# Exploring a nanobody interface with a Rotaria sordida tetratricopeptide repeat protein

The target is a tetratricopeptide repeat protein from Rotaria sordida, possibly a single domain of it: MMYFNLARLYYRQENWTTALQIFQKSLNMVFEQDQQHPQLAEICNCLGLTYAHRKDCLKAEHYHRLDVEGAEKILPYDHPDLQRYQYQLEITLLQLNRIGIQHS

The starting binder is a 125-residue nanobody (VHH): DVQLVESGGGSVQAGGSLRLSCAASGKTSDLKVMGWFRQAPGKEREGVAAGIISDGKTYYADSVKGRFTVSLDNAENTVYLQMNSLKPEDTALYYCAAVEHYLPYYLKPSQYLYWGQGTQVTVSS

In silico complex, binder last:
Amino acid sequence: MMYFNLARLYYRQENWTTALQIFQKSLNMVFEQDQQHPQLAEICNCLGLTYAHRKDCLKAEHYHRLDVEGAEKILPYDHPDLQRYQYQLEITLLQLNRIGIQHS
Amino acid sequence: DVQLVESGGGSVQAGGSLRLSCAASGKTSDLKVMGWFRQAPGKEREGVAAGIISDGKTYYADSVKGRFTVSLDNAENTVYLQMNSLKPEDTALYYCAAVEHYLPYYLKPSQYLYWGQGTQVTVSS
């Protein structure tokens, strides 16, 4: 909980490296306390967004797939948070396609 | 990033034993979980065993419980899979996998970020 808010502070300051380290610590701590904690999906979403800012779209995809998968197990199909996570995964997949074009 | 290299595969008769090794190199200090997966021809990749690096807690597929043992050597960044009482249905390409988070379903391939190229295990009747 406390680490999540600290990571978001660094994220807002555009300190992606520090934000990633603290988001990852938050994810592992919350999971150890409750493997079904509703915050797990949101932390994964923040990791996905932060990796996207670092232009690491493969890791962004990894965490966005995890946030959708986690939310689908506990949220109804029409829940706004699930729809937001699914949208962010779609954006990430489009970015992966564009990066592949730019790299070739 | 992290590179994983499996070794120890081979051919054995049913009832035999093999020990697989997986060495991790690169930025290994953030790794939290390592595991073993397998894929037989025409089948989906399935989880076999996994271990948590920090405390050595282990997880096994029901089909291998009591026969397979996963162990971790944190000093060498290596995970092992001791396979005893092998059966023909254990024949598969065995993969090592690793990740920097603890998320649920330690035996699900989607939870893992880093993968080796695999080592073949063949068990004849």
């Amino acid at each position: 909980m406390m680490y999540f808010n600290l990571a978001r502070l660094y994220y807002r300051q555009e300190n992606w490296t520090t934000a990633l380290q603290i988001f990852q610590k938050s994810l592992n701590m919350v999971f150890e306390q409750d493997q079904q904690h509703p915050q797990l999906a949101e932390i994964c979403n923040c990791l996905g967004l932060t990796y996207a800012h670092r232009k690491d779209c493969l890791k962004a995809e990894h965490y966005h797939r995890l946030d959708v998968e986690g939310a689908e197990k506990i949220l109804p199909y029409d829940h706004p948070d699930l729809q937001r996570y699914q949208y962010q995964l779609e954006i990430t997949l489009l970015q992966l396609n564009r990066i592949g074009i730019q790299h070739s | 990033d992290v590179q994983l290299v499996e070794s120890g595969g081979g051919s054995v008769q049913a009832g035999g034993s093999l020990r697989l090794s997986c060495a991790a190199s690169g930025k290994t200090s953030d790794l939290k979980v390592m595991g073993w997966f397998r894929q037989a021809p025409g089948k989906e990749r399935e989880g076999v065993a996994a271990g948590i690096i920090s405390d050595g807690k282990t997880y096994y597929a029901d089909s291998v419980k009591g026969r397979f043992t996963v162990s971790l050597d944190n000093a060498e960044n290596t995970v092992y899979l001791q396979m005893n009482s092998l059966k023909p249905e254990d024949t598969a390409l065995y993969y090592c996998a690793a990740v920097e988070h603890y998320l649920p379903y330690y035996l699900k391939p989607s939870q893992y970020l880093y993968w080796g190229q695999g080592t073949q295990v063949t068990v004849s009747s």

The site is a mostly helical surface, which the nanobody approaches mainly with CDR3. Binder residues Glu100 through Pro104 lie against target Leu27, Asn28, Phe31, Glu32, His62, Tyr63 and Leu66. Further along the loop, binder Lys108 and Gln111 engage target Glu69, while binder Leu113 and Tyr114 meet target Lys59. Numbering is sequential along each chain and follows no antibody scheme.

All structures and binding outcomes here come from computational prediction, and none has been measured. Each mutant is made from the best design so far, called the working design, and compared with it.

## 1. Glu100Asp

The Glu100Asp form of the binder is predicted to grip the target less tightly. In CDR3, Glu100 hydrogen-bonds to target Tyr63 and, through its backbone, to target Asn28. Aspartate keeps the charge but is one methylene shorter, so it may fall short of Tyr63. That remains an inference, because the mutant has no reliable modelled position on the target. Glutamate stays.

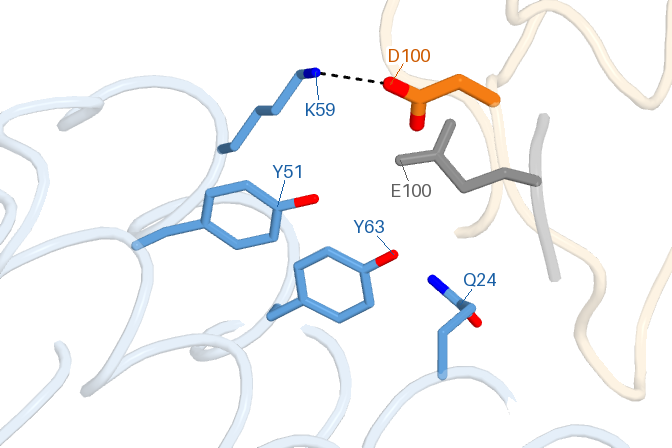
Glu100Asp, with the old side chain in gray, the new one in orange, and target Gln24, Tyr51, Lys59 and Tyr63 in blue. Only one of the repeated predictions is pictured each time, with dashes for its possible hydrogen bonds; the description keeps to bonds found in a majority of the models.

## 2. Gln111Val

Against the working design, Gln111Val ranks lower for predicted binding and is dropped. This CDR3 glutamine hydrogen-bonds to target Glu69. Valine's short, nonpolar side chain has nothing to donate to a carboxylate, which is a plausible cost, although the mutant's placement is too uncertain to confirm it.

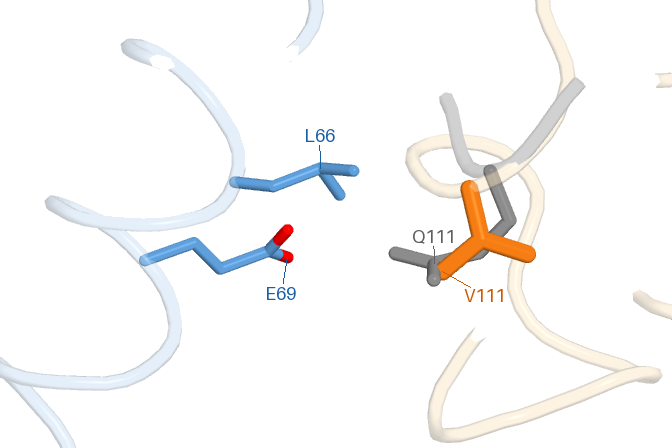
Gln111Val beside target Leu66 and Glu69.

## 3. His101Val

With His101Val, predicted binding deteriorates. His101 does two jobs in CDR3: its ring rests against target Leu27, Tyr63 and Leu66, and it hydrogen-bonds to target His62. Valine is hydrophobic, but it offers neither a flat ring nor polar side-chain atoms, so it probably cannot fill both roles. No dependable bound structure emerges, and histidine is kept.

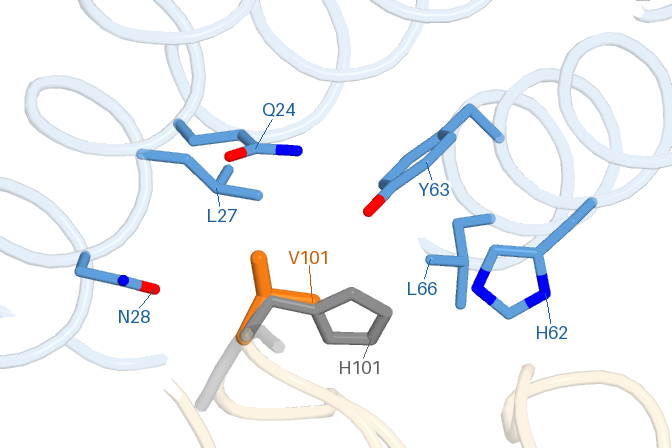
His101Val among target Leu27, Asn28, His62, Tyr63 and Leu66.

## 4. Glu100Gln

The Glu100Gln mutant is expected to hold the target less tightly. Glutamine has about the reach of glutamate and could in principle still hydrogen-bond to target Tyr63, but the modelled complex is too uncertain to tell. Taken with the aspartate result, this suggests that both length and negative charge matter in the starting loop. The replacement is set aside.

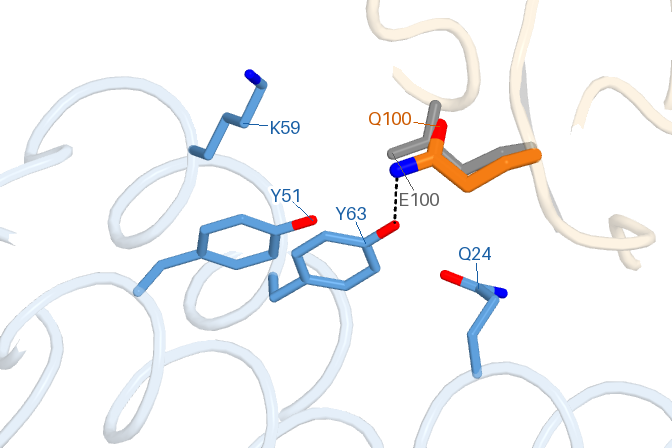
Glu100Gln with target Gln24, Tyr51, Lys59 and Tyr63.

## 5. Tyr114Val

Tyr114Val ranks below the working design for computed binding. Tyr114, at the end of CDR3, hydrogen-bonds to target Lys59. Valine lacks both the reach and the hydroxyl of tyrosine, which may explain the decline, though its own contacts cannot be assigned with confidence. The starting sequence remains the working design.

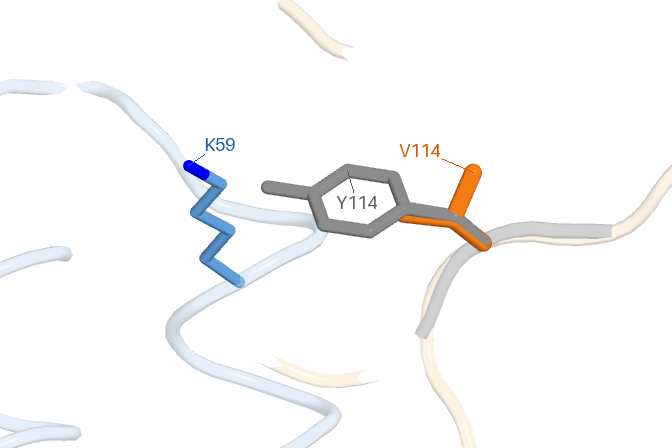
Tyr114Val laid onto the earlier design's pose, next to target Lys59.

## 6. Pro104Tyr

With Pro104Tyr, predicted binding improves greatly. Proline at this CDR3 position touches only target Phe31. Tyrosine keeps that contact and extends to target Leu40, Leu66, Gly70 and Lys73.

The likely benefit is that a broad aromatic ring covers a largely nonpolar patch that proline cannot span. A helical glycine such as target Gly70 has no side chain in the way, so a ring can lie close to the helix. Tyr104 joins the working design.

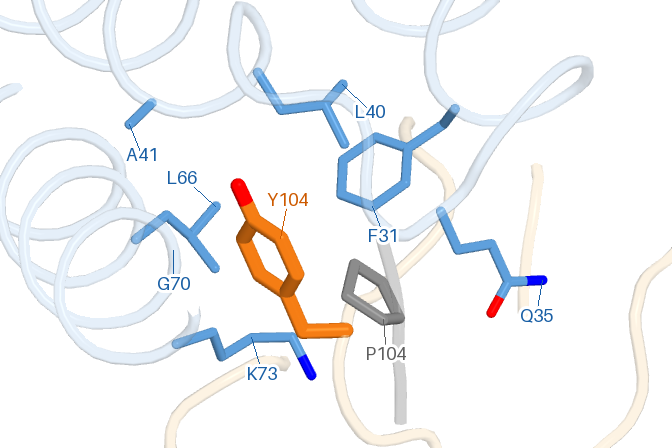
Pro104Tyr with target Phe31, Leu40, Leu66, Gly70 and Lys73.

## 7. Glu100Asp with Tyr104 in place

In this background, the Glu100Asp form is predicted to grip about as tightly as the working design. Glu100 now has a salt bridge to target Lys59 alongside its bonds to target Tyr63 and Asn28. Aspartate makes only backbone hydrogen bonds, to target Gln24 and Asn28. Elsewhere, binder Tyr114 loses its bond to target Lys59, and binder Gln111 gains contact with target Leu66.

The same replacement hurts in mutant 1, so Tyr104 may anchor the loop well enough to make these polar contacts less critical. With no clear gain, Glu100 stays.

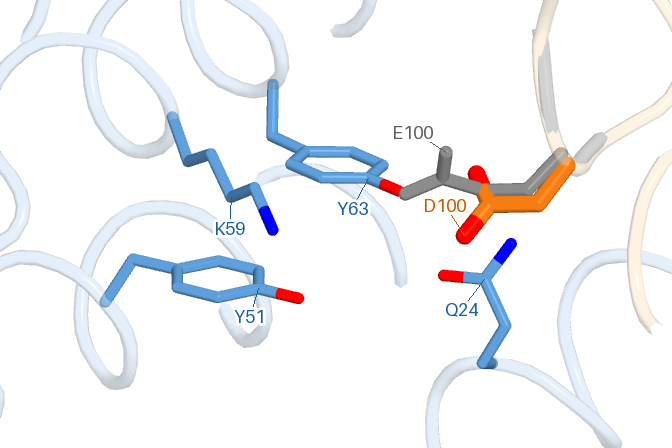
Glu100Asp near target Gln24, Tyr51, Lys59 and Tyr63.

## 8. Leu113Phe

Compared with the working design, Leu113Phe ranks higher for predicted binding. Leucine, late in CDR3, sits against target Lys59 and His62. Phenylalanine keeps both and also reaches target Leu58, so wider nonpolar coverage is a reasonable explanation. Binder Glu100 gains a backbone hydrogen bond to target Gln24, while the binder's framework residue Asp1 gives up its salt bridge to target Lys59. Phe113 is carried forward with Tyr104.

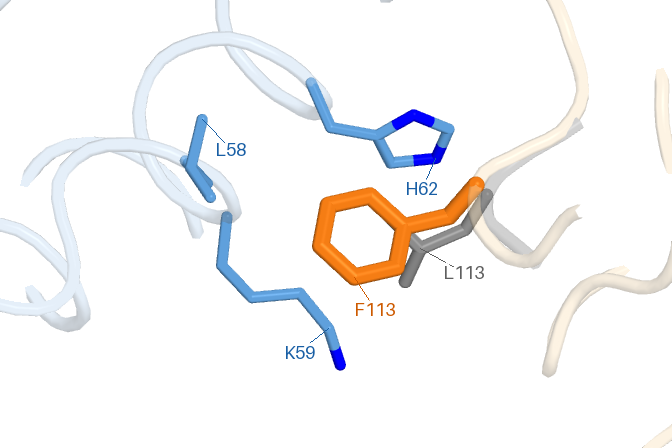
Leu113Phe alongside target Leu58, Lys59 and His62.

## 9. Ile53Thr

With Ile53Thr, computed binding is essentially unchanged. Neither residue at this CDR2 position makes a lasting contact with the target, which probably explains why exchanging a nonpolar side chain for a smaller polar one matters so little. The working design keeps isoleucine.

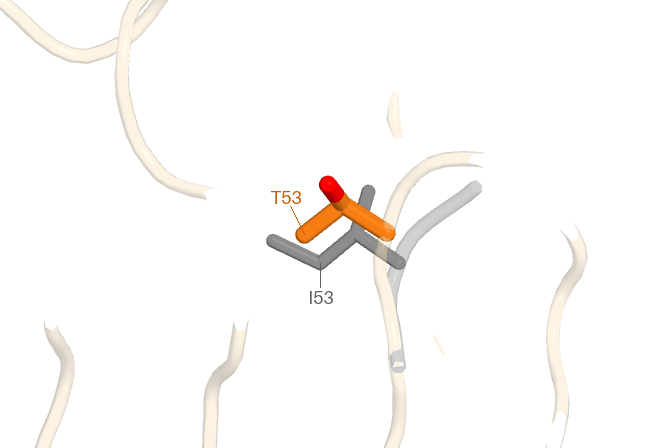
Ile53Thr, with no target residue close enough to be drawn.

## 10. Ser110Ile

The Ser110Ile form is predicted to grip far less tightly and is discarded. Serine in CDR3 hydrogen-bonds to target Glu69, whereas isoleucine presses against target Arg65, Leu66 and Glu69. Binder Leu103 also gains contact with target Leu27 and Phe31. However, target Asn28 loses its backbone hydrogen bonds from binder Glu100 and Tyr102, as well as its contact with Lys32 in the binder's CDR1.

The bulky, branched side chain seems to shift the loop away from Asn28. New packing at one position can come at a high price elsewhere.

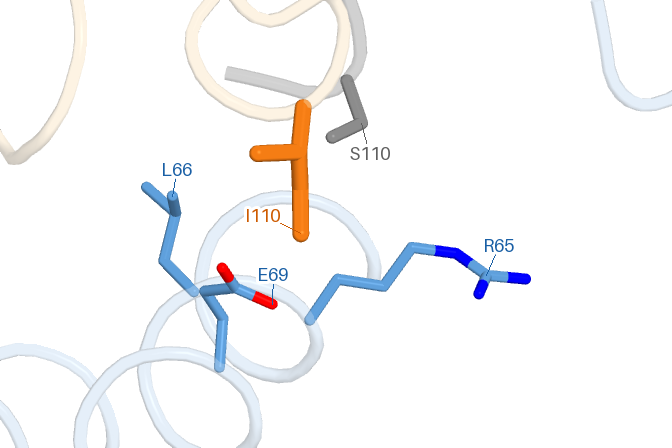
Ser110Ile beside target Arg65, Leu66 and Glu69.

## 11. Tyr104Gly

Tyr104Gly ranks far below the working design for modelled binding. The ring's contacts with target Phe31, Leu40, Leu66, Gly70 and Lys73 disappear, and glycine makes no stable ones. Binder Leu103 picks up target Leu40 and Leu66, and binder His101 gains a hydrogen bond to target Asn28, but these evidently do not compensate. Binder Glu100 also loses its backbone bonds to target Gln24 and Asn28, and binder Lys32 parts from Asn28. Tyrosine stays.

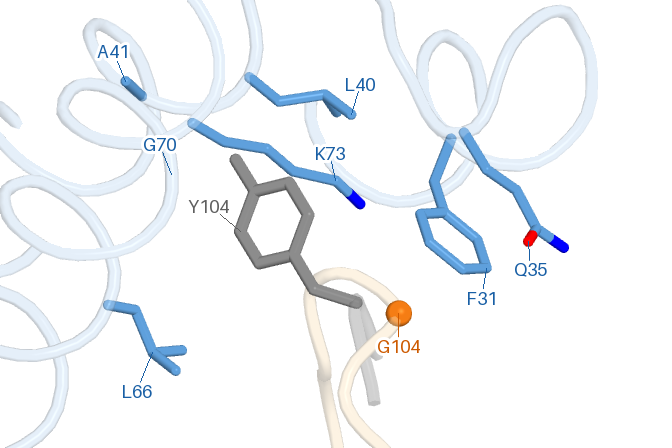
Tyr104Gly with target Phe31, Leu40, Leu66, Gly70 and Lys73.

## 12. Tyr104Gln

With Tyr104Gln, predicted binding weakens. Of the tyrosine's partners, glutamine keeps only target Phe31, and it forms hydrogen bonds with target Gln35 and Gln36 instead. Binder His101 also loses contact with target Leu66. The new polar bonds may be why the setback is smaller than with glycine, but the replacement is not kept.

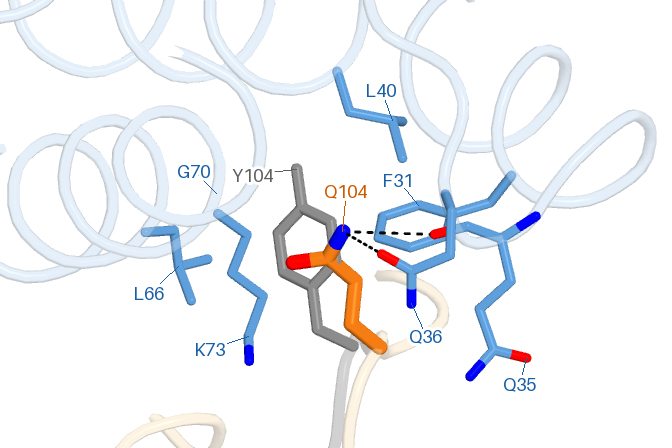
Tyr104Gln near target Phe31, Gln35, Gln36, Leu40 and Leu66.

## 13. Tyr104Leu

The Tyr104Leu mutant is expected to hold the target much less tightly. Leucine touches target Phe31 and Gln35 but misses Leu40, Leu66, Gly70 and Lys73. Hydrophobicity alone therefore seems insufficient: leucine has neither the span of tyrosine nor the side-chain hydrogen bonds that may partly rescue glutamine. Tyr104 is retained.

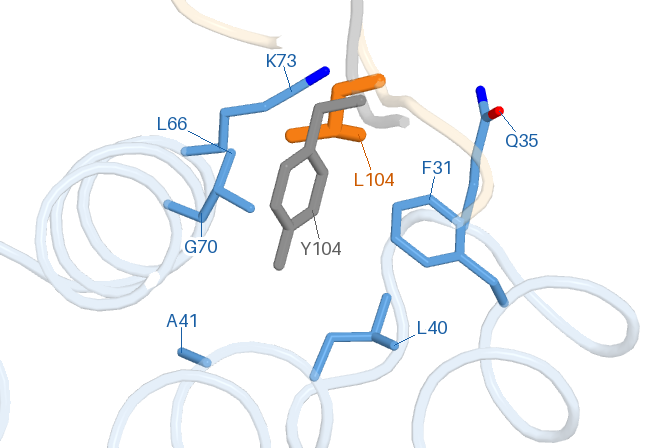
Tyr104Leu with target Phe31, Gln35, Leu40, Leu66, Gly70 and Lys73.

## 14. Ser110Asn

Ser110Asn ranks about level with the working design for predicted binding, so serine stays. Asparagine only grazes target Glu69, where serine makes a hydrogen bond. That bond thus looks dispensable, and the isoleucine penalty more likely reflects a branched, nonpolar group disturbing the loop beside charged target residues.

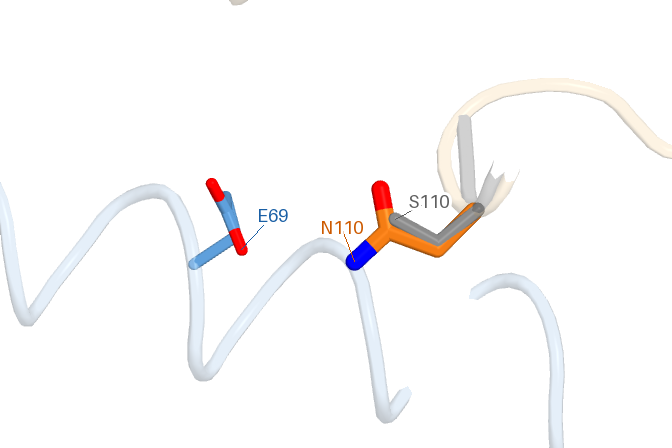
Ser110Asn next to target Glu69.

## 15. Tyr112Gly

With Tyr112Gly, computed binding deteriorates sharply. This CDR3 tyrosine only brushes target His62, and the mutant cannot be placed reliably, so the contacts do not explain the result. The ring may support the loop's own shape, which a flexible glycine would loosen. The working design is unchanged.

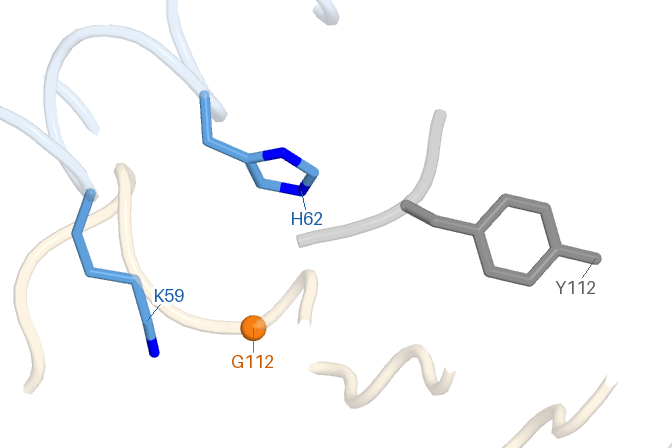
Tyr112Gly laid onto the earlier design's pose, with target Lys59 and His62.

## 16. Leu103Gly

The Leu103Gly form is predicted to grip the target more tightly and becomes the working design. By this stage, the CDR3 leucine makes only glancing contact with target Phe31 and Gln35. Glycine instead forms a backbone hydrogen bond to Gln35, while binder His101 trades packing against target Leu66 for target His62. Removing an underused side chain may free the backbone to settle into a better position.

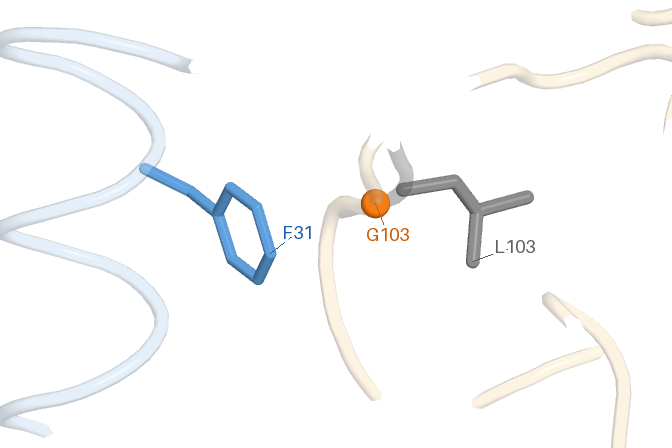
Leu103Gly beside target Phe31.

## The resulting design

The best design overall combines Leu103Gly, Pro104Tyr and Leu113Phe. It ranks far above the starting nanobody for predicted binding, and its interface is modelled with confidence.

Its sequence is: DVQLVESGGGSVQAGGSLRLSCAASGKTSDLKVMGWFRQAPGKEREGVAAGIISDGKTYYADSVKGRFTVSLDNAENTVYLQMNSLKPEDTALYYCAAVEHYGYYYLKPSQYFYWGQGTQVTVSS

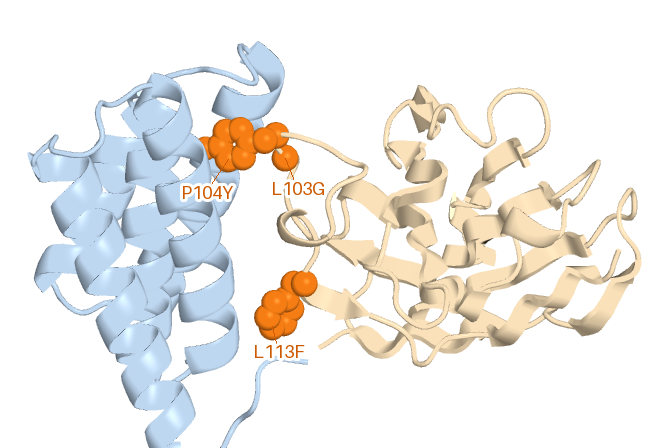
The whole final complex, with the target in pale blue, the binder in pale orange and the side chains that differ from the start as orange spheres.

## What this target wants from a binder

The predictions most strongly favor a large aromatic residue at binder position 104, spanning target Phe31, Leu40, Leu66 and Gly70. Tyrosine, the only aromatic tried there, outperforms proline, glycine, glutamine and leucine. They also favor phenylalanine at 113, against target Leu58, Lys59 and His62, and, with Tyr104 present, glycine at 103, whose backbone reaches target Gln35.

Around these positions, the favored design keeps a polar network. Binder Glu100 engages target Lys59 and Tyr63, binder His101 fits among target Leu27, His62 and Tyr63, and the backbones of binder Glu100 and Tyr102 hold target Asn28. Binder Lys108, Ser110 and Gln111 meet target Glu69, and binder Tyr114 bonds to target Lys59. There is some latitude: asparagine is tolerated at 110, threonine at 53, and aspartate at 100 once Tyr104 is present.

The predictions argue against glutamine at 100 and valine at 101, 111 or 114, though these are tested only in the starting background. They strongly disfavor isoleucine at 110, despite its added packing, and glycine at 112, where the tyrosine is worth keeping even though it hardly meets the target.